# Nanobody mutants against a Zoopagales COX assembly mitochondrial protein

Target: MHTLTRQEEEQLLTEFQKRARKHCDPAIKAFADCATGRTVSVIWACRPLQREMNACLKSYGESGELERMKLELLRQKRARAAAASQASTAETRSE

Starting nanobody, numbered sequentially along the chain: EVQLVESGGGVVQPGGSLRLSCVASRIFFSFMVIAWYRQTPGNQRDWLATIFPFFPAKYADSVKGRFTVSRDNAKNTVYLQMNSLRPEDTALYYCRDEDEEYWGQGTLVTVSS

The predicted pose of the binder on its target:
């Protein structure tokens, strides 16, 4: 199988989000520190930090990293399929 | 340019419930900061709630406890669940990407007996 299943796509997106979170952690933390304990004032007082966090995440989302992760996962699937086929062929011949 | 489409408005009796939807065509919806606003004729748009990536949502005091915002990343949709509706909740409701200065058409909610 050389396309991603629904489950594989969801797992890929989950891992992508984890990497984005790690990559943008300083900006996310800066916003979280400002926003903790605030209600309405978060809209104004923390807006520059919100913008920085969102800009980092949007930039990461547009970086091509998700595309690279998709290609690598497909490469791994092809390698596993090839290995399974070779193992099946070897088992048949040893009989 | 991000396009956000509001839907789910309608007529409901006081004390009723309604769920509004905000659908985006953007692939990285889960990283967006999405806010809900409402507007009555002749007044400014009032902020209601904001949902953030990786942080709990925030609510205006006027709706806290009655309204809940949530996100379904698989459907690229943010929901506003409105409970215990009052006539003063009658308004045109908008969702917006907080990093963009763009307003959609909105969805009308009417609360009347």
């Amino acid at each position: 199988m050389h396309t991603l299943t629904r489950q594989e796509e969801e797992q890929l997106l989950t891992e992508f989000q984890k990497r984005a979170r790690k990559h943008c952690d300083p900006a996310i933390k800066a916003f979280a520190d400002c926003a903790t304990g605030r209600t309405v004032s978060v809209i104004w007082a923390c807006r520059p930090l919100q913008r920085e966090m969102n800009a980092c995440l949007k930039s990461y989302g547009e970086s091509g990293e998700l595309e690279r992760m998709k290609l690598e996962l497909l490469r791994q699937k092809r390698a596993r399929a090839a290995a399974a086929s070779q193992a099946s062929t070897a088992e048949t011949r040893s009989e | 340019e991000v396009q956000l489409v509001e839907s789910g408005g309608g007529v409901v009796q006081p004390g009723g419930s309604l769920r509004l939807s905000c659908v985006a065509s953007r692939i990285f919806f889960s990283f967006m900061v999405i806010a809900w606003y409402r507007q009555t004729p002749g007044n400014q748009r009032d902020w209601l709630a904001t949902i953030f990536p990786f942080f709990p949502a925030k609510y205006a005091d006027s709706v806290k406890g009655r309204f809940t915002v949530s996100r379904d990343n698989a459907k690229n949709t943010v929901y506003l669940q409105m409970n215990s509706l009052r006539p003063e909740d009658t308004a045109l409701y908008y969702c917006r990407d907080e990093d963009e200065e763009y307003w959609g058409q909105g969805t009308l909610v009417t609360v009347s007996s």

All structures and outcomes here were predicted by computation, and none was measured.

## F55->G + E101->D

The binder's F55, in CDR2, lay against target F31, A32 and A35, while its E101, in CDR3, formed a salt bridge with target R47. This mutant was predicted to bind much more weakly than the starting design, which remained the incumbent. It could not be placed reliably on the target. Glycine probably left a hydrophobic patch uncovered, though the shorter acid may also have contributed.

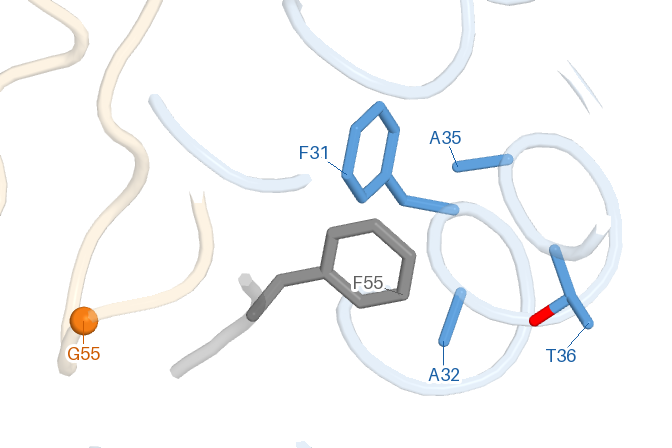
F55->G overlaid on the earlier pose, with the old side chain gray, the new residue orange and target F31, A32, A35 and T36 blue. Each close-up shows one of several predicted models, with close polar atoms joined by dashes; the text counts only contacts that most of the models share.

## S30->M + M32->F

In CDR1, S30 hydrogen-bonded to target Q17, and M32 only grazed target N54. The pair was predicted to bind more tightly and became the incumbent. M30 packed against target F16 and Q17, while F32 stayed at the edge of N54. Extra nonpolar contact from methionine was a plausible cause, but neither mutation was tested alone.

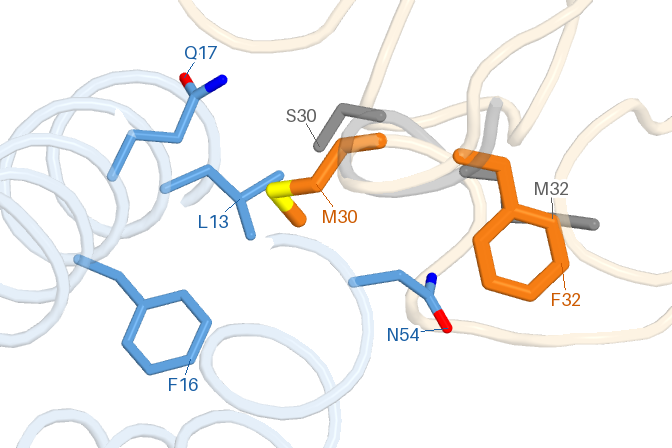
S30->M + M32->F with target L13, F16, Q17 and N54.

## F31->N + K58->R

The binder's F31, in CDR1, rested on target F16, A20 and L57. Its K58, in CDR2, hydrogen-bonded to the backbone of target A35 and R38. Predicted binding was weaker, and the incumbent stayed. N31 gained a hydrogen bond to target N54 but lost F16 and A20, and R58 kept only the R38 bond. A small amide was probably a poor substitute for a ring on this nonpolar surface.

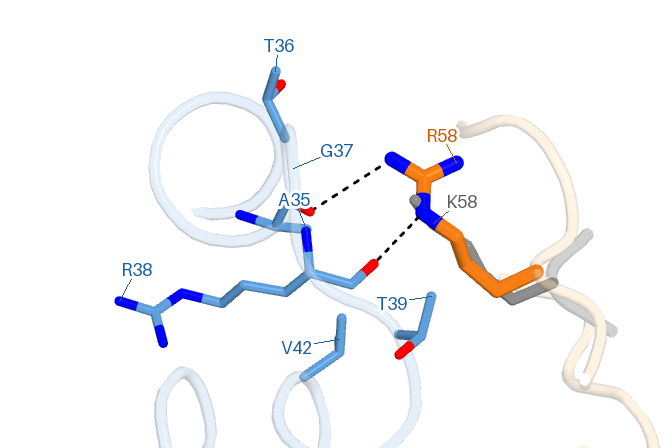
K58->R with target A35 through T39 and V42.

## P53->I + E98->W

P53, in CDR2, touched target M53 and L57. E98, in CDR3, touched target I43 and made a backbone hydrogen bond to R47. The mutant was predicted to bind more weakly and was dropped. W98 kept those contacts and added target Q50, whereas I53 lost target M53. Removing proline may also have loosened the loop that carried the neighboring aromatic residues.

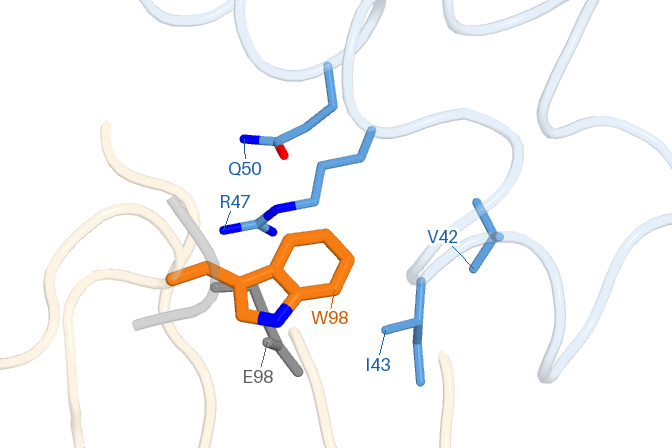
E98->W with target V42, I43, R47 and Q50.

## M30->D + F31->L

Binder M30 covered target F16 and Q17, and binder F31 covered F16, A20 and L57. Replacing both gave much weaker predicted binding, so neither mutation was kept. D30 hydrogen-bonded to Q17 but left F16, and L31 fell short of A20. The likely cost was thinner hydrophobic coverage, with a charge now close to the patch.

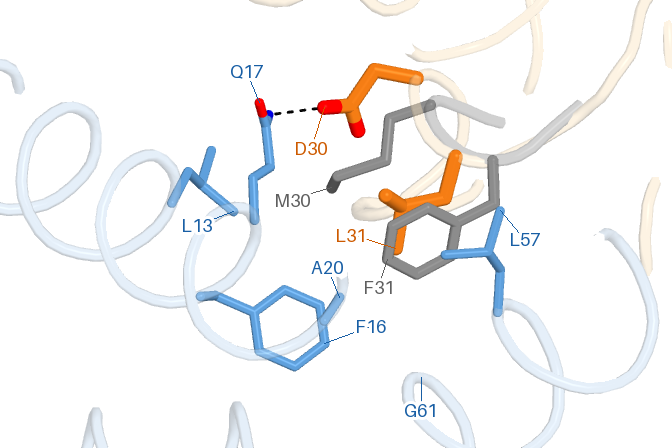
M30->D + F31->L with target F16, Q17, A20 and L57.

## M30->D + F31->W

The same CDR1 residues, which shared target F16, were changed again, this time with tryptophan at 31. The mutant was predicted to bind more weakly than the incumbent and was set aside. D30 again hydrogen-bonded to target Q17. W31 touched target F16, A20, L57 and G61, and its backbone bonded to N54. The loss was smaller than with leucine in the same background, suggesting that an aromatic ring suited this site better.

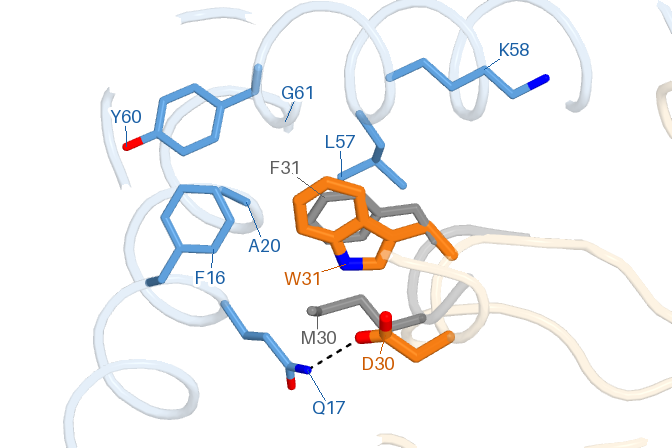
M30->D + F31->W with target F16, Q17, A20, L57 and G61.

## E101->N

Binder E101 formed salt bridges with target R47 and R51. Predicted binding was essentially unchanged, and the incumbent was retained. N101 made no lasting contact, so the bridges apparently added little, perhaps because water competed for the charges. This pointed to F55->G as the likelier problem in the first mutant.

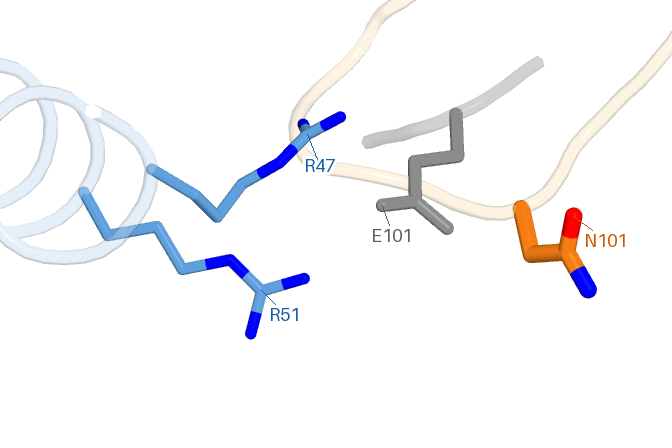
E101->N with target R47 and R51.

## F54->W + D99->G

F54, in CDR2, sat among target Q17, R21, I28 and L57. D99, in CDR3, hydrogen-bonded to target Q50 and leaned on N54. This mutant was predicted to bind far more weakly and was discarded. W54 kept the same partners, but G99 lost the hydrogen bond, and binder F52, P53 and E98 also lost contacts. Either the bulkier ring or the missing aspartate could have unsettled the interface.

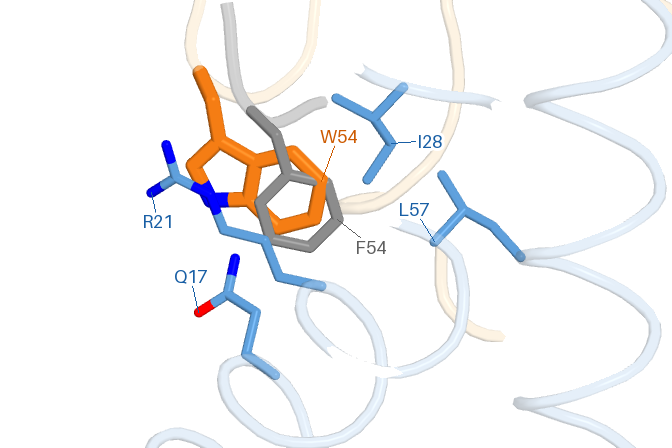
F54->W with target Q17, R21, I28 and L57.

## E98->Y + E100->S

In CDR3, E98 contacted target I43 and R47, while E100 merely brushed target K58. The pair was predicted to bind about as tightly as the incumbent and was not adopted. Y98 packed against I43 and Q50, S100 had no stable partner, and the salt bridges of binder E101 disappeared. Since a ring at 98 was tolerated here, P53->I became the stronger suspect in the earlier pair.

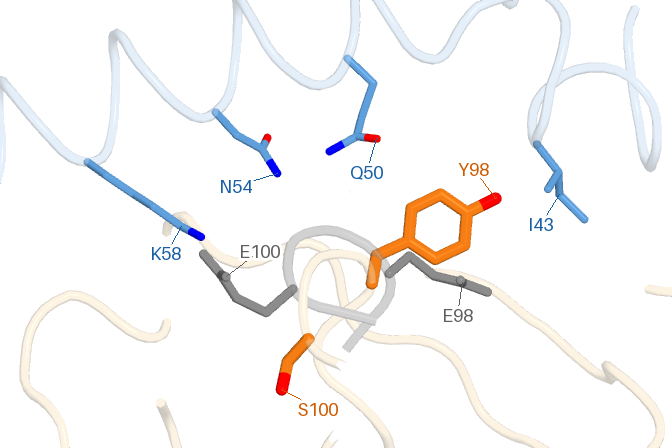
E98->Y + E100->S with target I43, Q50, N54 and K58.

## V33->T + F55->Y

V33, in CDR1, touched target Q50, and binder F55 lay on target A32 and A35. The prediction was tighter binding, making this mutant the incumbent. T33 stayed against Q50. Y55 added contact with target F31 and hydrogen bonds to the side chain and backbone of T36. Tyrosine plausibly helped by combining a ring with a polar tip, though threonine may also have suited its polar neighbor.

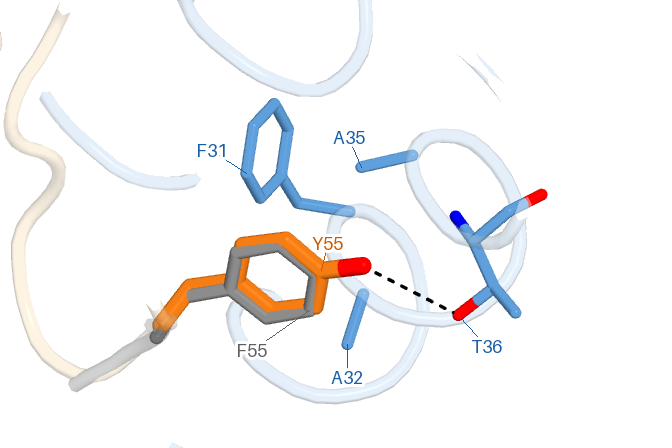
F55->Y with target F31, A32, A35 and T36.

## F31->V + F54->Y

Binder F31 spanned target F16, A20, L57 and G61, while binder F54 met Q17, R21, I28 and L57. The mutant was predicted to bind more weakly, leaving the incumbent in place. Y54 kept its partners and hydrogen-bonded to the Q17 backbone. V31 made a backbone bond to target N54 but packed only against L57, probably being too short to cover the patch.

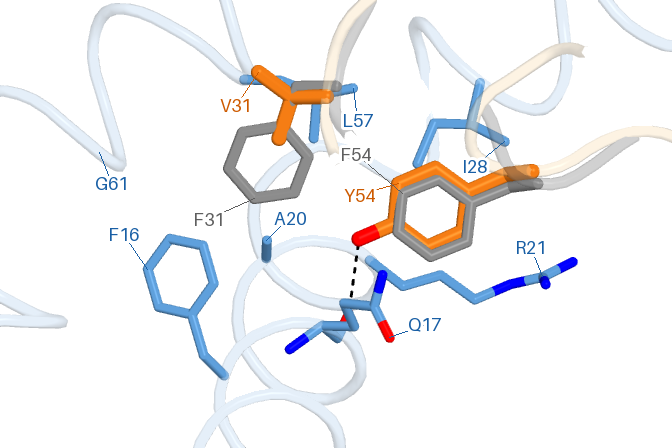
F31->V + F54->Y with target F16, Q17, A20, R21, I28, L57 and G61.

## F54->Y + Y55->E

In CDR2, F54 contacted target Q17, R21, I28 and L57, and Y55 contacted target F31, A32, A35 and T36. Binding was predicted to weaken, and the pair was dropped. Y54 again bonded to the Q17 backbone, while E55 lost A35 and T36. A carboxylate probably suited this largely nonpolar surface poorly, although tyrosine at 54 could have shared the blame.

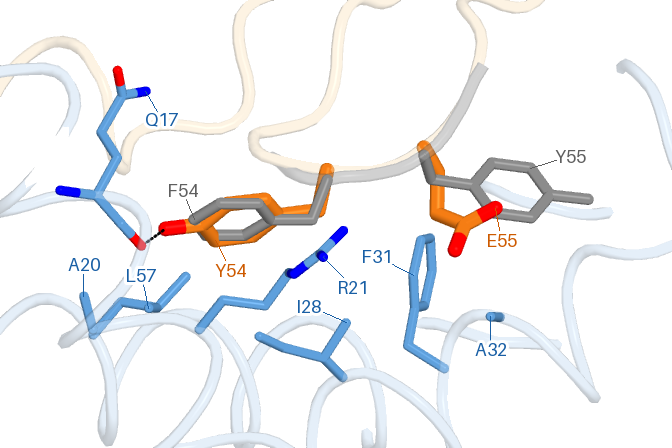
F54->Y + Y55->E with target Q17, R21, I28, F31, A32 and L57.

## F31->M + Y55->F

Binder F31 lay across target F16, A20, L57 and G61, and the binder's Y55 hydrogen-bonded to target T36. This combination was predicted to bind more weakly and was not kept. M31 lost G61, while F55 kept its packing but lost the T36 bonds. Losing either the flat ring at 31 or the hydroxyl at 55 could have accounted for the result.

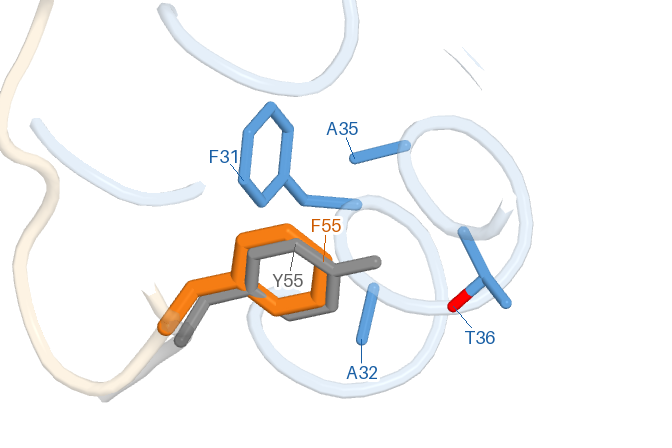
Y55->F with target F31, A32, A35 and T36.

## F31->L + F54->W

The two binder phenylalanines both touched target L57, with F31 also reaching F16 and F54 reaching I28. Predicted binding was far weaker, and the incumbent stood. No dependable binding pose emerged. Each mutation had already appeared in a pair that fared badly, hinting that these sites were sensitive to shape as well as hydrophobicity.

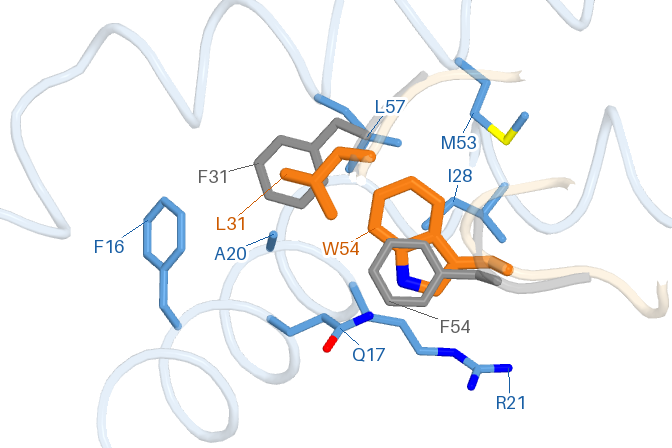
F31->L + F54->W overlaid on the earlier pose, with target F16, Q17, A20, R21, I28, M53 and L57.

## K58->I

The binder's K58 hydrogen-bonded to the backbone of target A35 and R38. With isoleucine there, the nanobody was predicted to bind more tightly and became the incumbent. I58 packed against target I43, and binder F31 gained a backbone bond to target N54. Nonpolar contact likely served better here than a flexible, charged side chain. The gain came even though binder Y55 lost its bonds to target T36, so those were apparently dispensable.

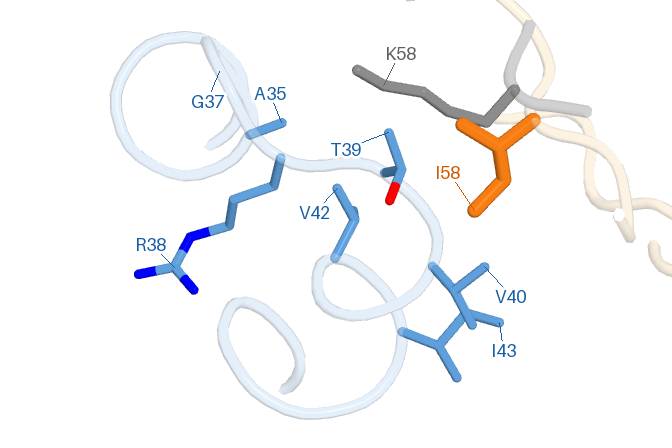
K58->I with target A35, R38, V40, V42 and I43.

## D99->K

Binder D99 hydrogen-bonded to target Q50 and N54. The charge reversal was predicted to bind more weakly and was rejected. K99 found no lasting partner, and binder E100 lost its salt bridge to target K58. New bonds from binder T33 to Q50 and N54 did not compensate. Lysine probably could not replace a short hydrogen-bond acceptor, and the target's nearby basic residues may have repelled it.

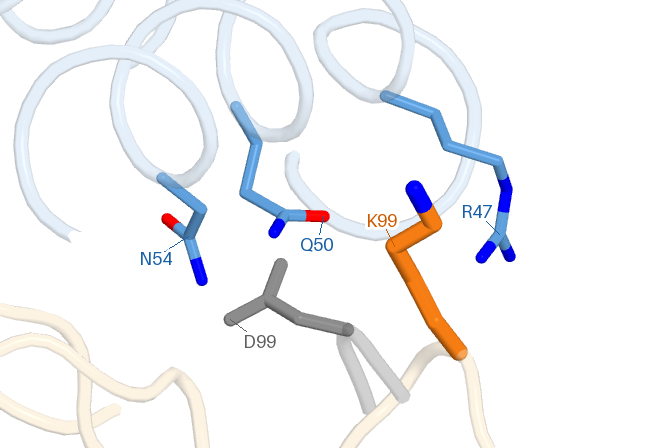
D99->K with target R47, Q50 and N54.

## F29->L + Y59->H

F29, in CDR1, had no stable target contact, and Y59, in CDR2, only grazed target V40. Predicted binding stayed about the same, as did the incumbent. Neither new residue engaged the target, consistent with both positions being peripheral.

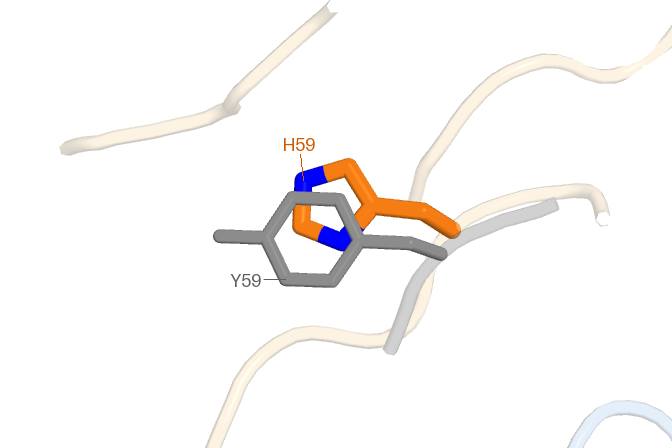
Y59->H, with no target residue close enough to be drawn.

## The final design

The best design carried S30->M + M32->F + V33->T + F55->Y + K58->I. It was predicted to bind much more tightly than the starting nanobody, with a confidently modelled interface.

Final sequence: EVQLVESGGGVVQPGGSLRLSCVASRIFFMFFTIAWYRQTPGNQRDWLATIFPFYPAIYADSVKGRFTVSRDNAKNTVYLQMNSLRPEDTALYYCRDEDEEYWGQGTLVTVSS

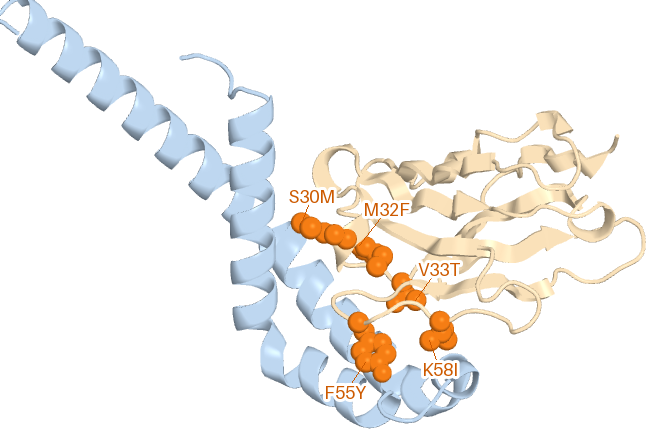
The final complex, with the target pale blue, the binder pale orange and side chains that differ from the start as orange spheres.

## What the predictions favor

The predictions favor broad hydrophobic coverage of the target's helices. In CDR1, binder F28, M30 and F31 gather around target F16. In CDR2, binder F52, P53, F54 and Y55 cover target I28, F31, A32, A35, M53 and L57. Phenylalanine looks best at binder positions 31 and 54, proline at 53 and tyrosine at 55, though these preferences rest on paired mutations.

Single mutations give firmer support to a nonpolar residue at binder position 58, against target I43, and to aspartate over lysine at 99, facing target Q50 and N54. Binder positions 29, 59, 98, 100 and 101 appear more forgiving.

The predictions argue against shrinking the rings at binder positions 31 and 55, enlarging 54, placing acids at 30 or 55, and giving up hydrophobic packing to gain a hydrogen bond.